Designing a minibinder against a Lactococcus core-binding domain

A lysine on one of the target's helices stands at the middle of this site, with tyrosines to one side, a small hydrophobic patch to the other and more basic residues around the rim. The target is a core-binding (CB) domain-containing protein from Lactococcus, and the binder is a 68-residue minibinder. All structures here are predictions, and every effect on binding is computed from them rather than measured.

Target sequence: MASKTYRQSKRTGKWSLEIRQNNKKIFYQGGFENKEKAERIAFEIFEKLDLRDDLQPKNLGIKGADITNESLISDITSLWVSEYIKDKKRSTINNYKQIERLAKEYFNIPVKNLTKDEFEARIQEVKKAGITPAITIKLRSTINRTLKYFDLK

Starting binder: GKSLAEKLVERFEKIKEKLLKDFDSPENQQKFVEELDELDDEEDEEDEDTKAAKKLFDEFIEELEEKQ

Here is the predicted structure of the unmutated complex.
Amino acid sequence: MASKTYRQSKRTGKWSLEIRQNNKKIFYQGGFENKEKAERIAFEIFEKLDLRDDLQPKNLGIKGADITNESLISDITSLWVSEYIKDKKRSTINNYKQIERLAKEYFNIPVKNLTKDEFEARIQEVKKAGITPAITIKLRSTINRTLKYFDLK
Amino acid sequence: GKSLAEKLVERFEKIKEKLLKDFDSPENQQKFVEELDELDDEEDEEDEDTKAAKKLFDEFIEELEEKQ
């Protein structure tokens, strides 16, 4: 739980920024000419903190009960891909749209039904369909990252 | 300095050692895939360093698939 505090010095009129996490001061900087400059720095720090905690559905207003081990792997993969590609270039966007289609075709099953053996068997079917090794390893990684992102087993 | 492709190849060698030790690690796979994504987004595909880097990644991926 991180918090931020802005203060203006009565002597100098300049602003300071303090950020605390878990009751510890993790950042302090003074001497800002205006509050807006301090706010920009706080925004950058909070983005780094959010990136270390992963982008989770609960931070987007989605309740954890909405995405469970009953969810289809293809559906939750599409949610993860939509977030991942927001800051990527065209080639990566196109690759992950293909990965989304592959997940819908080869992994349209509930999370609870995906064992290690079932995962590997479905990956072999993707390879037999002529999908390149580069796309196949990205598909593997994407499914694992999706499960981790939504805190699923 | 060094080109983006040269920097990516150097990072690839570090990740390669980790993947050879533990391919099933989701974290190691993720790091490797993120490097692939950066290389795929390199716009100068005719650059010889970029071509060489793509070939190295492709060859390593094929090697990994054979070990699976």

The lysine is K138. In the starting model it forms salt bridges with D37 and D40 on the binder's second helix, while the third helix lies against the target's P133 and A134. Below, residues numbered up to 68 are the binder's, and all higher numbers are the target's.

The first candidate is E43W, at a loop glutamate that only grazes the target's K89. It performs about the same in silico and is not kept. The tryptophan finds no lasting partner, and contacts elsewhere shift without a net gain.

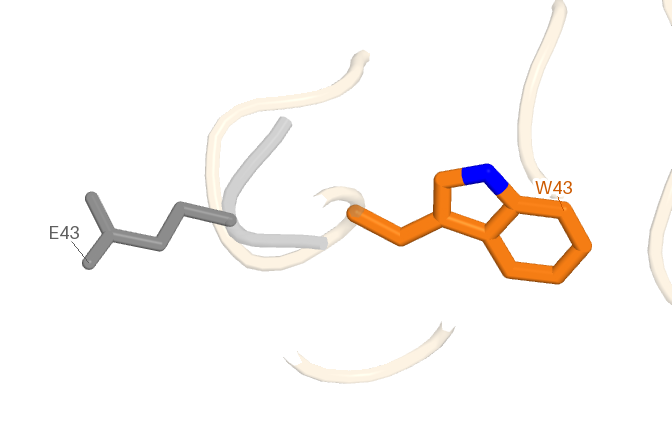
E43W, with no target residue near enough to draw; close-ups show old side chains in gray, new ones in orange and target residues in blue. These views use one predicted model apiece and draw its polar contacts as dashes; the description keeps to bonds found in a majority of the models.

Next come V33L and D41E. The valine rests on I137, K138 and S141, while the aspartate lies against K89 and hydrogen bonds to its backbone and to T92. The pair underperforms the starting design badly in silico, with no reliable binding pose. Both side chains grow, which may crowd a close fit, but either could be responsible.

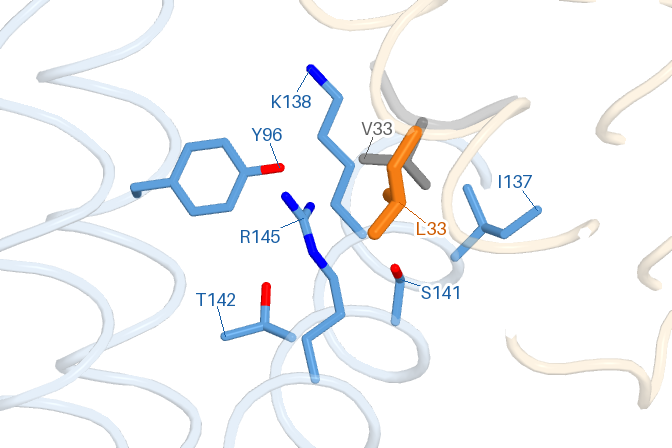
V33L beside the target's I137, K138 and S141.

D40E lengthens the aspartate that hydrogen bonds to N95 and pairs with K138. In silico it matches the starting design, which stays. Glutamate keeps both interactions, so this position seems to tolerate the extra reach.

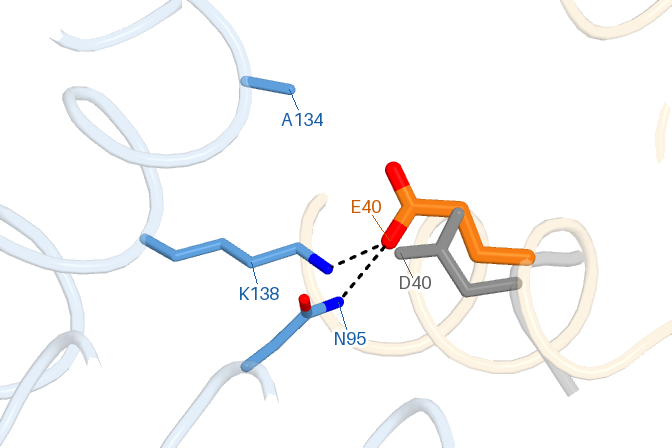
D40E with the target's N95 and K138.

Q29I replaces a second-helix glutamine that brushes R140, S141 and N144. This candidate outperforms the start in silico and becomes the best design so far. The isoleucine settles against I137, although the binder's V33 loses that contact and F23 leaves R140. Matching one hydrophobic side chain to another is probably worth more than the glutamine's glancing contacts.

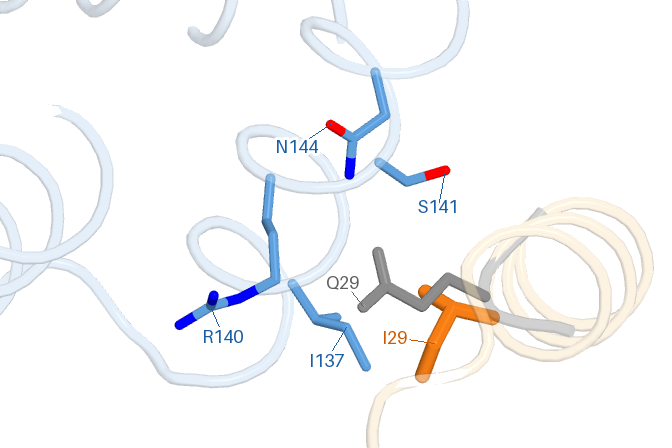
Q29I with the target's I137, R140, S141 and N144.

D41K reverses the charge of the aspartate bonded to T92 and the K89 backbone. Alone, it underperforms the best design so far by a wide margin in silico, leaving no dependable pose. Lysine cannot accept hydrogen bonds as a carboxylate does, and it brings positive charge toward K88 and K89, either of which could explain the loss.

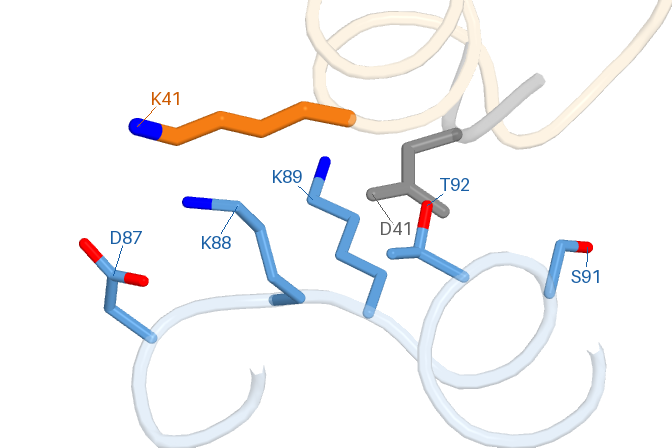
D41K near the target's K88, K89 and T92.

V33I and E65F alter the valine lying on K138 and a third-helix glutamate that pairs with K127 and touches P133. The result underperforms heavily in silico, and the binder cannot be placed with confidence. Added bulk at either position is a plausible cause.

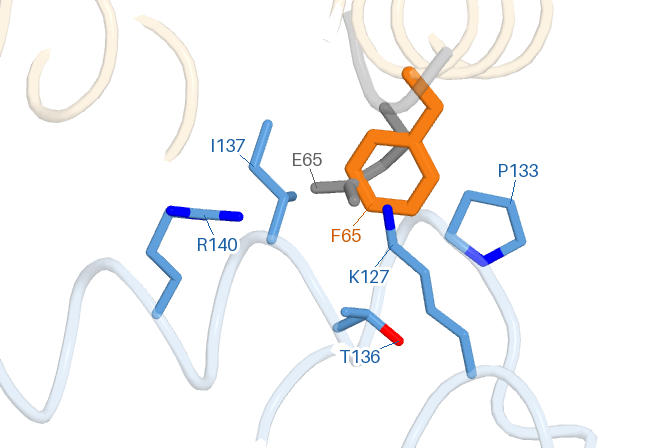
E65F with the target's K127, P133 and I137.

Another candidate combines I29K, Q30L, D41E and E65L. The old residues contact I137, R145, the K89 and T92 region, and K127 with P133, respectively. It too underperforms severely in silico, without a credible pose. Putting a charge against I137 and disturbing the hydrogen bonds of D41 are both suspects.

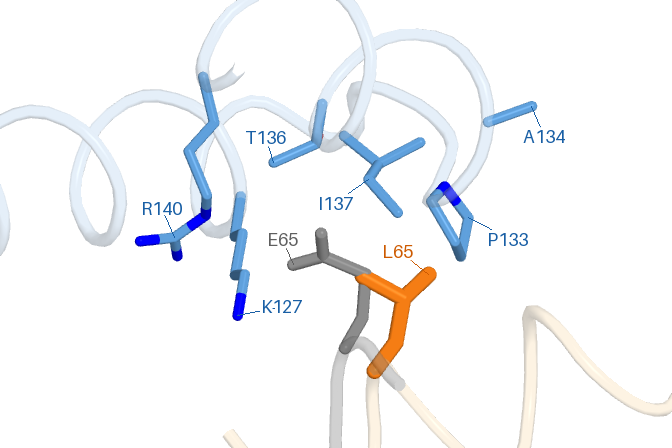
E65L near the target's K127, P133 and I137.

I29V, Q30E, F32T and E65T change two residues resting on I137 (I29 and F32), the glutamine on R145 and the glutamate at K127. In silico this set greatly underperforms and yields no trustworthy complex. Thinner hydrophobic cover over I137 might be the cause, though the mutations cannot be separated.

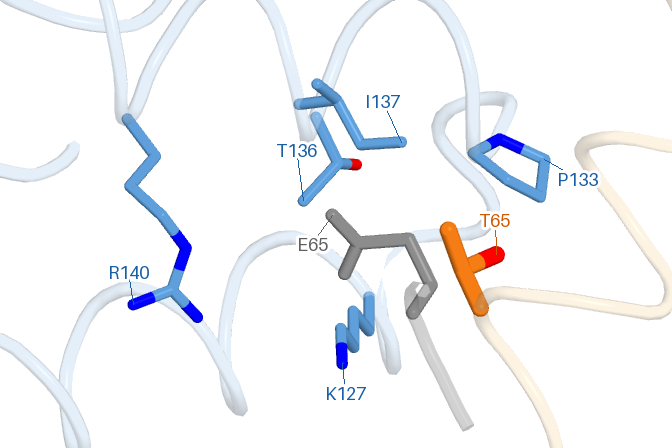
E65T with the target's K127, P133 and I137.

E65A, on its own, trims the glutamate that reaches K127 and P133 to a methyl group. It outperforms the best design so far in silico and is carried forward. Alanine still touches P133, while the binder's F32 slips off I137. The salt bridge is evidently dispensable, and a small, helix-favoring residue may let the third helix sit more comfortably.

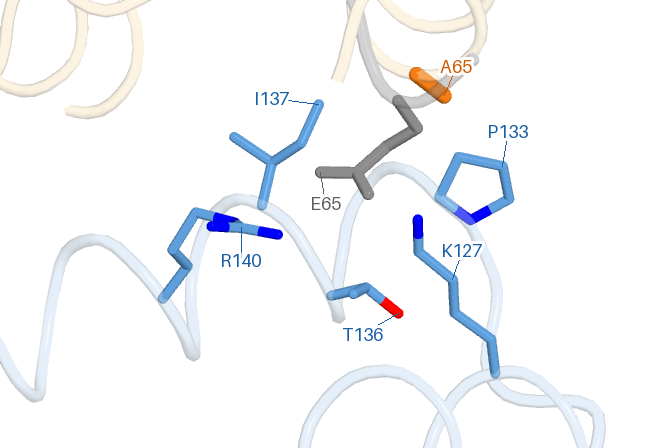
E65A with the target's K127, P133 and I137.

Q30T, D37Y, D40I and D41S replace the glutamine on R145 and the central aspartates. D37 hydrogen bonds to Y84, Y96 and T92 as well as pairing with K138; D40 engages S91, N95 and K138; D41 holds K89 and T92. The candidate underperforms drastically in silico, with no convincing pose. Losing these acids probably strips K138 of its countercharge and dismantles the hydrogen bonds around it.

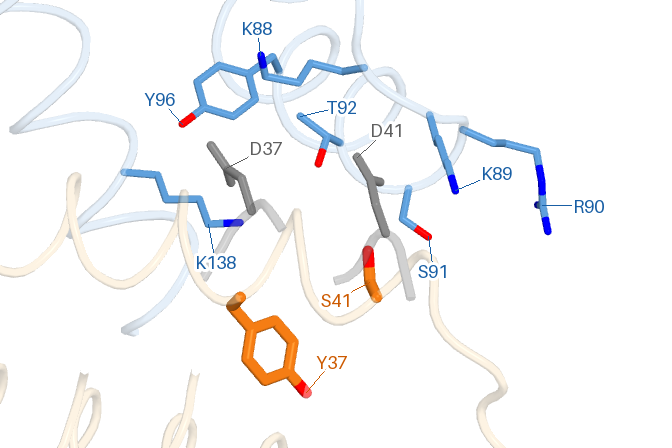
D37Y and D41S near the target's K89, T92, Y96 and K138.

The next set is P26E, Q30E, I61A and E62A. By now P26 has no stable contact, nor does E62, while Q30 lies on R145 and I61 covers P133 and A134. Together the mutations outperform the best design so far in silico, and all are kept. E26 touches N144, and E30 stays on R145 while adding a salt bridge to K148, though the binder's E34 loses its own to R145. A61 meets A134, A62 meets P133, and A65 now reaches I137 and hydrogen bonds to K127 through its backbone. Better charge matching and a closer third helix may both contribute.

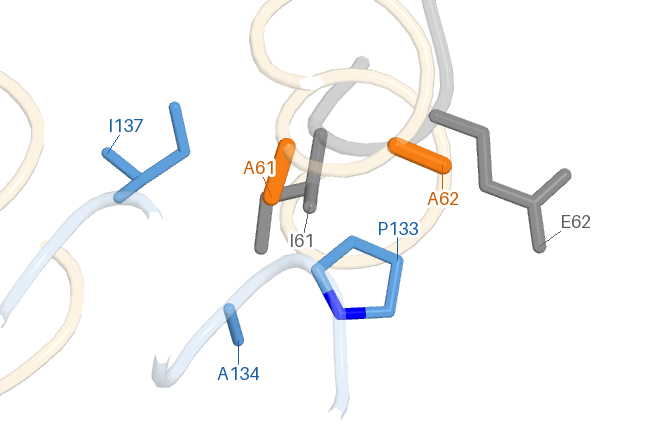
I61A and E62A with the target's P133, A134 and I137.

E30D, V33L, D37H and A61G affect the contacts with R145 and K148, with K138, with the tyrosines and K138, and with A134, in that order. This combination falls far short, underperforming in silico with no reliable pose. Histidine is a poor substitute for a carboxylate beside a lysine, and glycine may loosen the helix, but neither is tested alone.

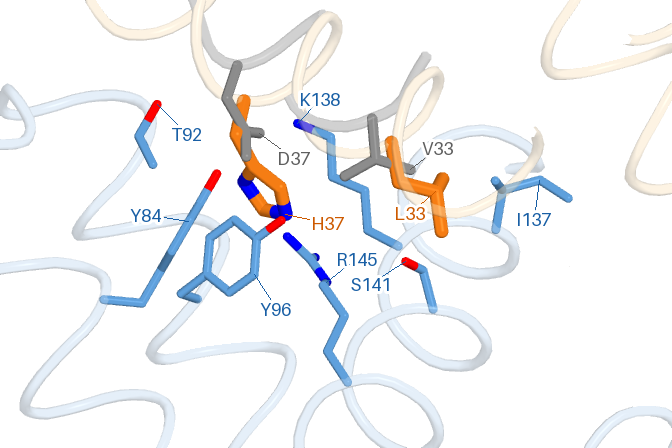
D37H and V33L near the target's Y84, Y96 and K138.

L36K, D37E, D40A and L64H change three neighbors of K138 and a leucine resting on I137. Again the candidate underperforms sharply in silico, and no pose is well supported. Placing a lysine beside K138 while removing an acid could make the center of the interface electrostatically unfavorable.

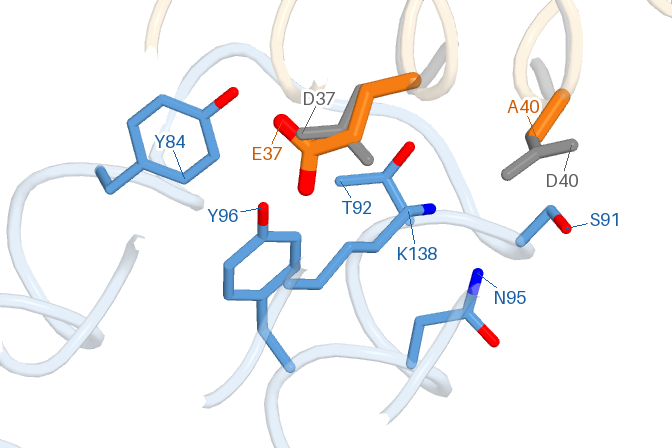
D37E and D40A near the target's Y84, N95, Y96 and K138.

E26D and V33S shrink the residues touching N144 and K138. The pair underperforms in silico, though less dramatically, and is dropped. D26 hydrogen bonds to N144 and S33 to Y96, and E34 regains R145, but position 33 no longer lies on K138 and A65 leaves I137. The new polar contacts may not repay the lost nonpolar packing.

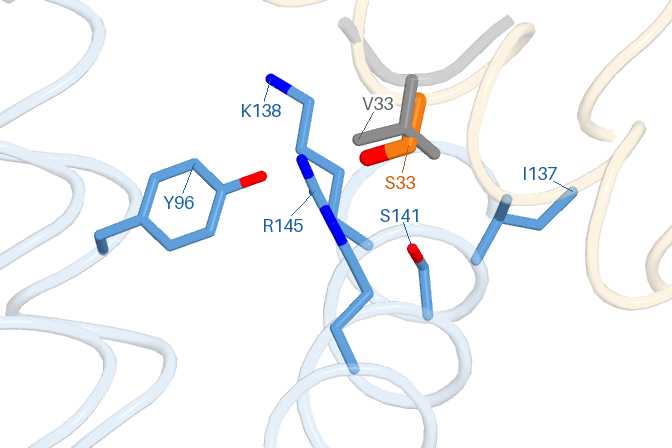
V33S with the target's Y96, K138 and S141.

V33F, E34P, D37V and L64I replace the valine on K138, a glutamate only skimming Y84 and R145, the aspartate between K138 and the tyrosines, and the leucine on I137. In silico the candidate underperforms by a long way, with no confident placement. A proline within the helix, a bulky ring and a missing carboxylate each offer an explanation.

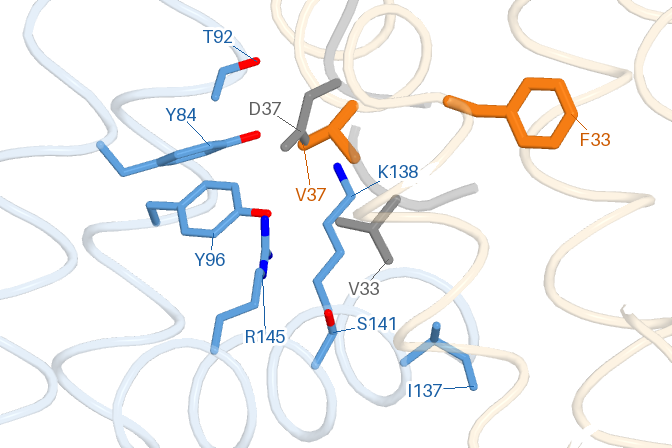
D37V and V33F near the target's Y84, Y96 and K138.

E34D and L36M shorten that glutamate near Y84 and R145 and exchange the leucine lying on K138. The pair outperforms the best design so far in silico and is kept. D34 hydrogen bonds to Y84 and forms a salt bridge with R145, while M36 preserves the contact with K138. The shorter acid seems better placed, although methionine may share the credit.

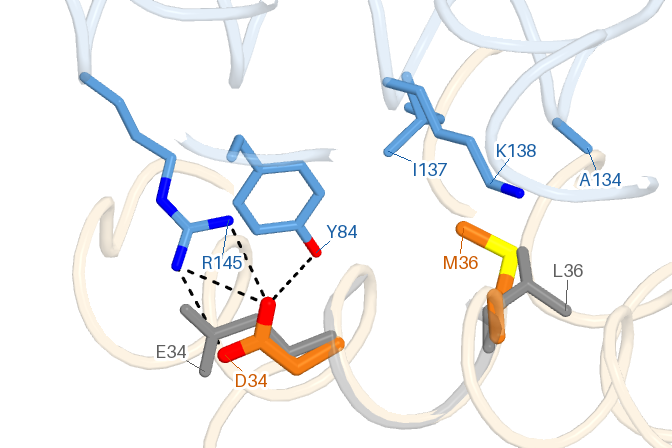
E34D and L36M with the target's Y84, K138 and R145.

This is the best design overall, carrying P26E, Q29I, Q30E, E34D, L36M, I61A, E62A and E65A. It far outperforms the start in silico, and its interface is predicted with confidence.

Final binder: GKSLAEKLVERFEKIKEKLLKDFDSEENIEKFVDEMDELDDEEDEEDEDTKAAKKLFDEFAAELAEKQ

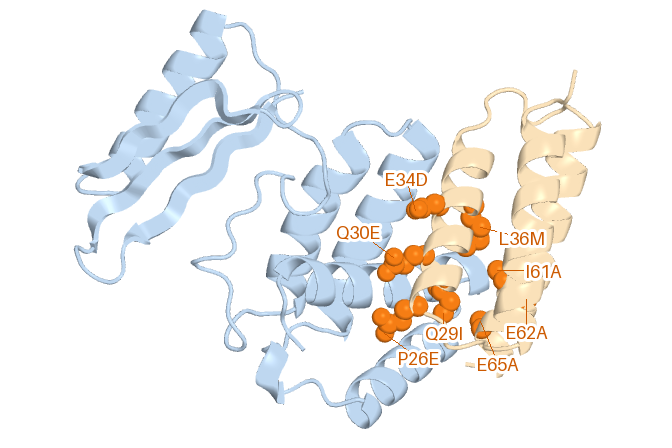
The final complex, with the target in pale blue, the binder in pale orange and side chains that differ from the start as orange spheres.

For this target, the predictions favor an acidic second helix. They keep aspartate at 37 for K138, Y84 and Y96, either acid at 40 for K138 and N95, and aspartate at 41 for T92 and the K89 backbone. Aspartate at 34 and glutamate at 30 extend the charge matching to R145 and K148. Valine at 33 and methionine or leucine at 36 provide nonpolar packing against K138. Isoleucine is preferred to glutamine at 29, although its contact with I137 does not persist in the final model.

On the third helix, the predictions favor alanines at 61, 62 and 65 against P133 and A134, with L64 on I137. They argue against lysine at 41 and, less directly because these changes only appear in combinations, against replacing D37, substituting V33 or putting bulky residues at 65.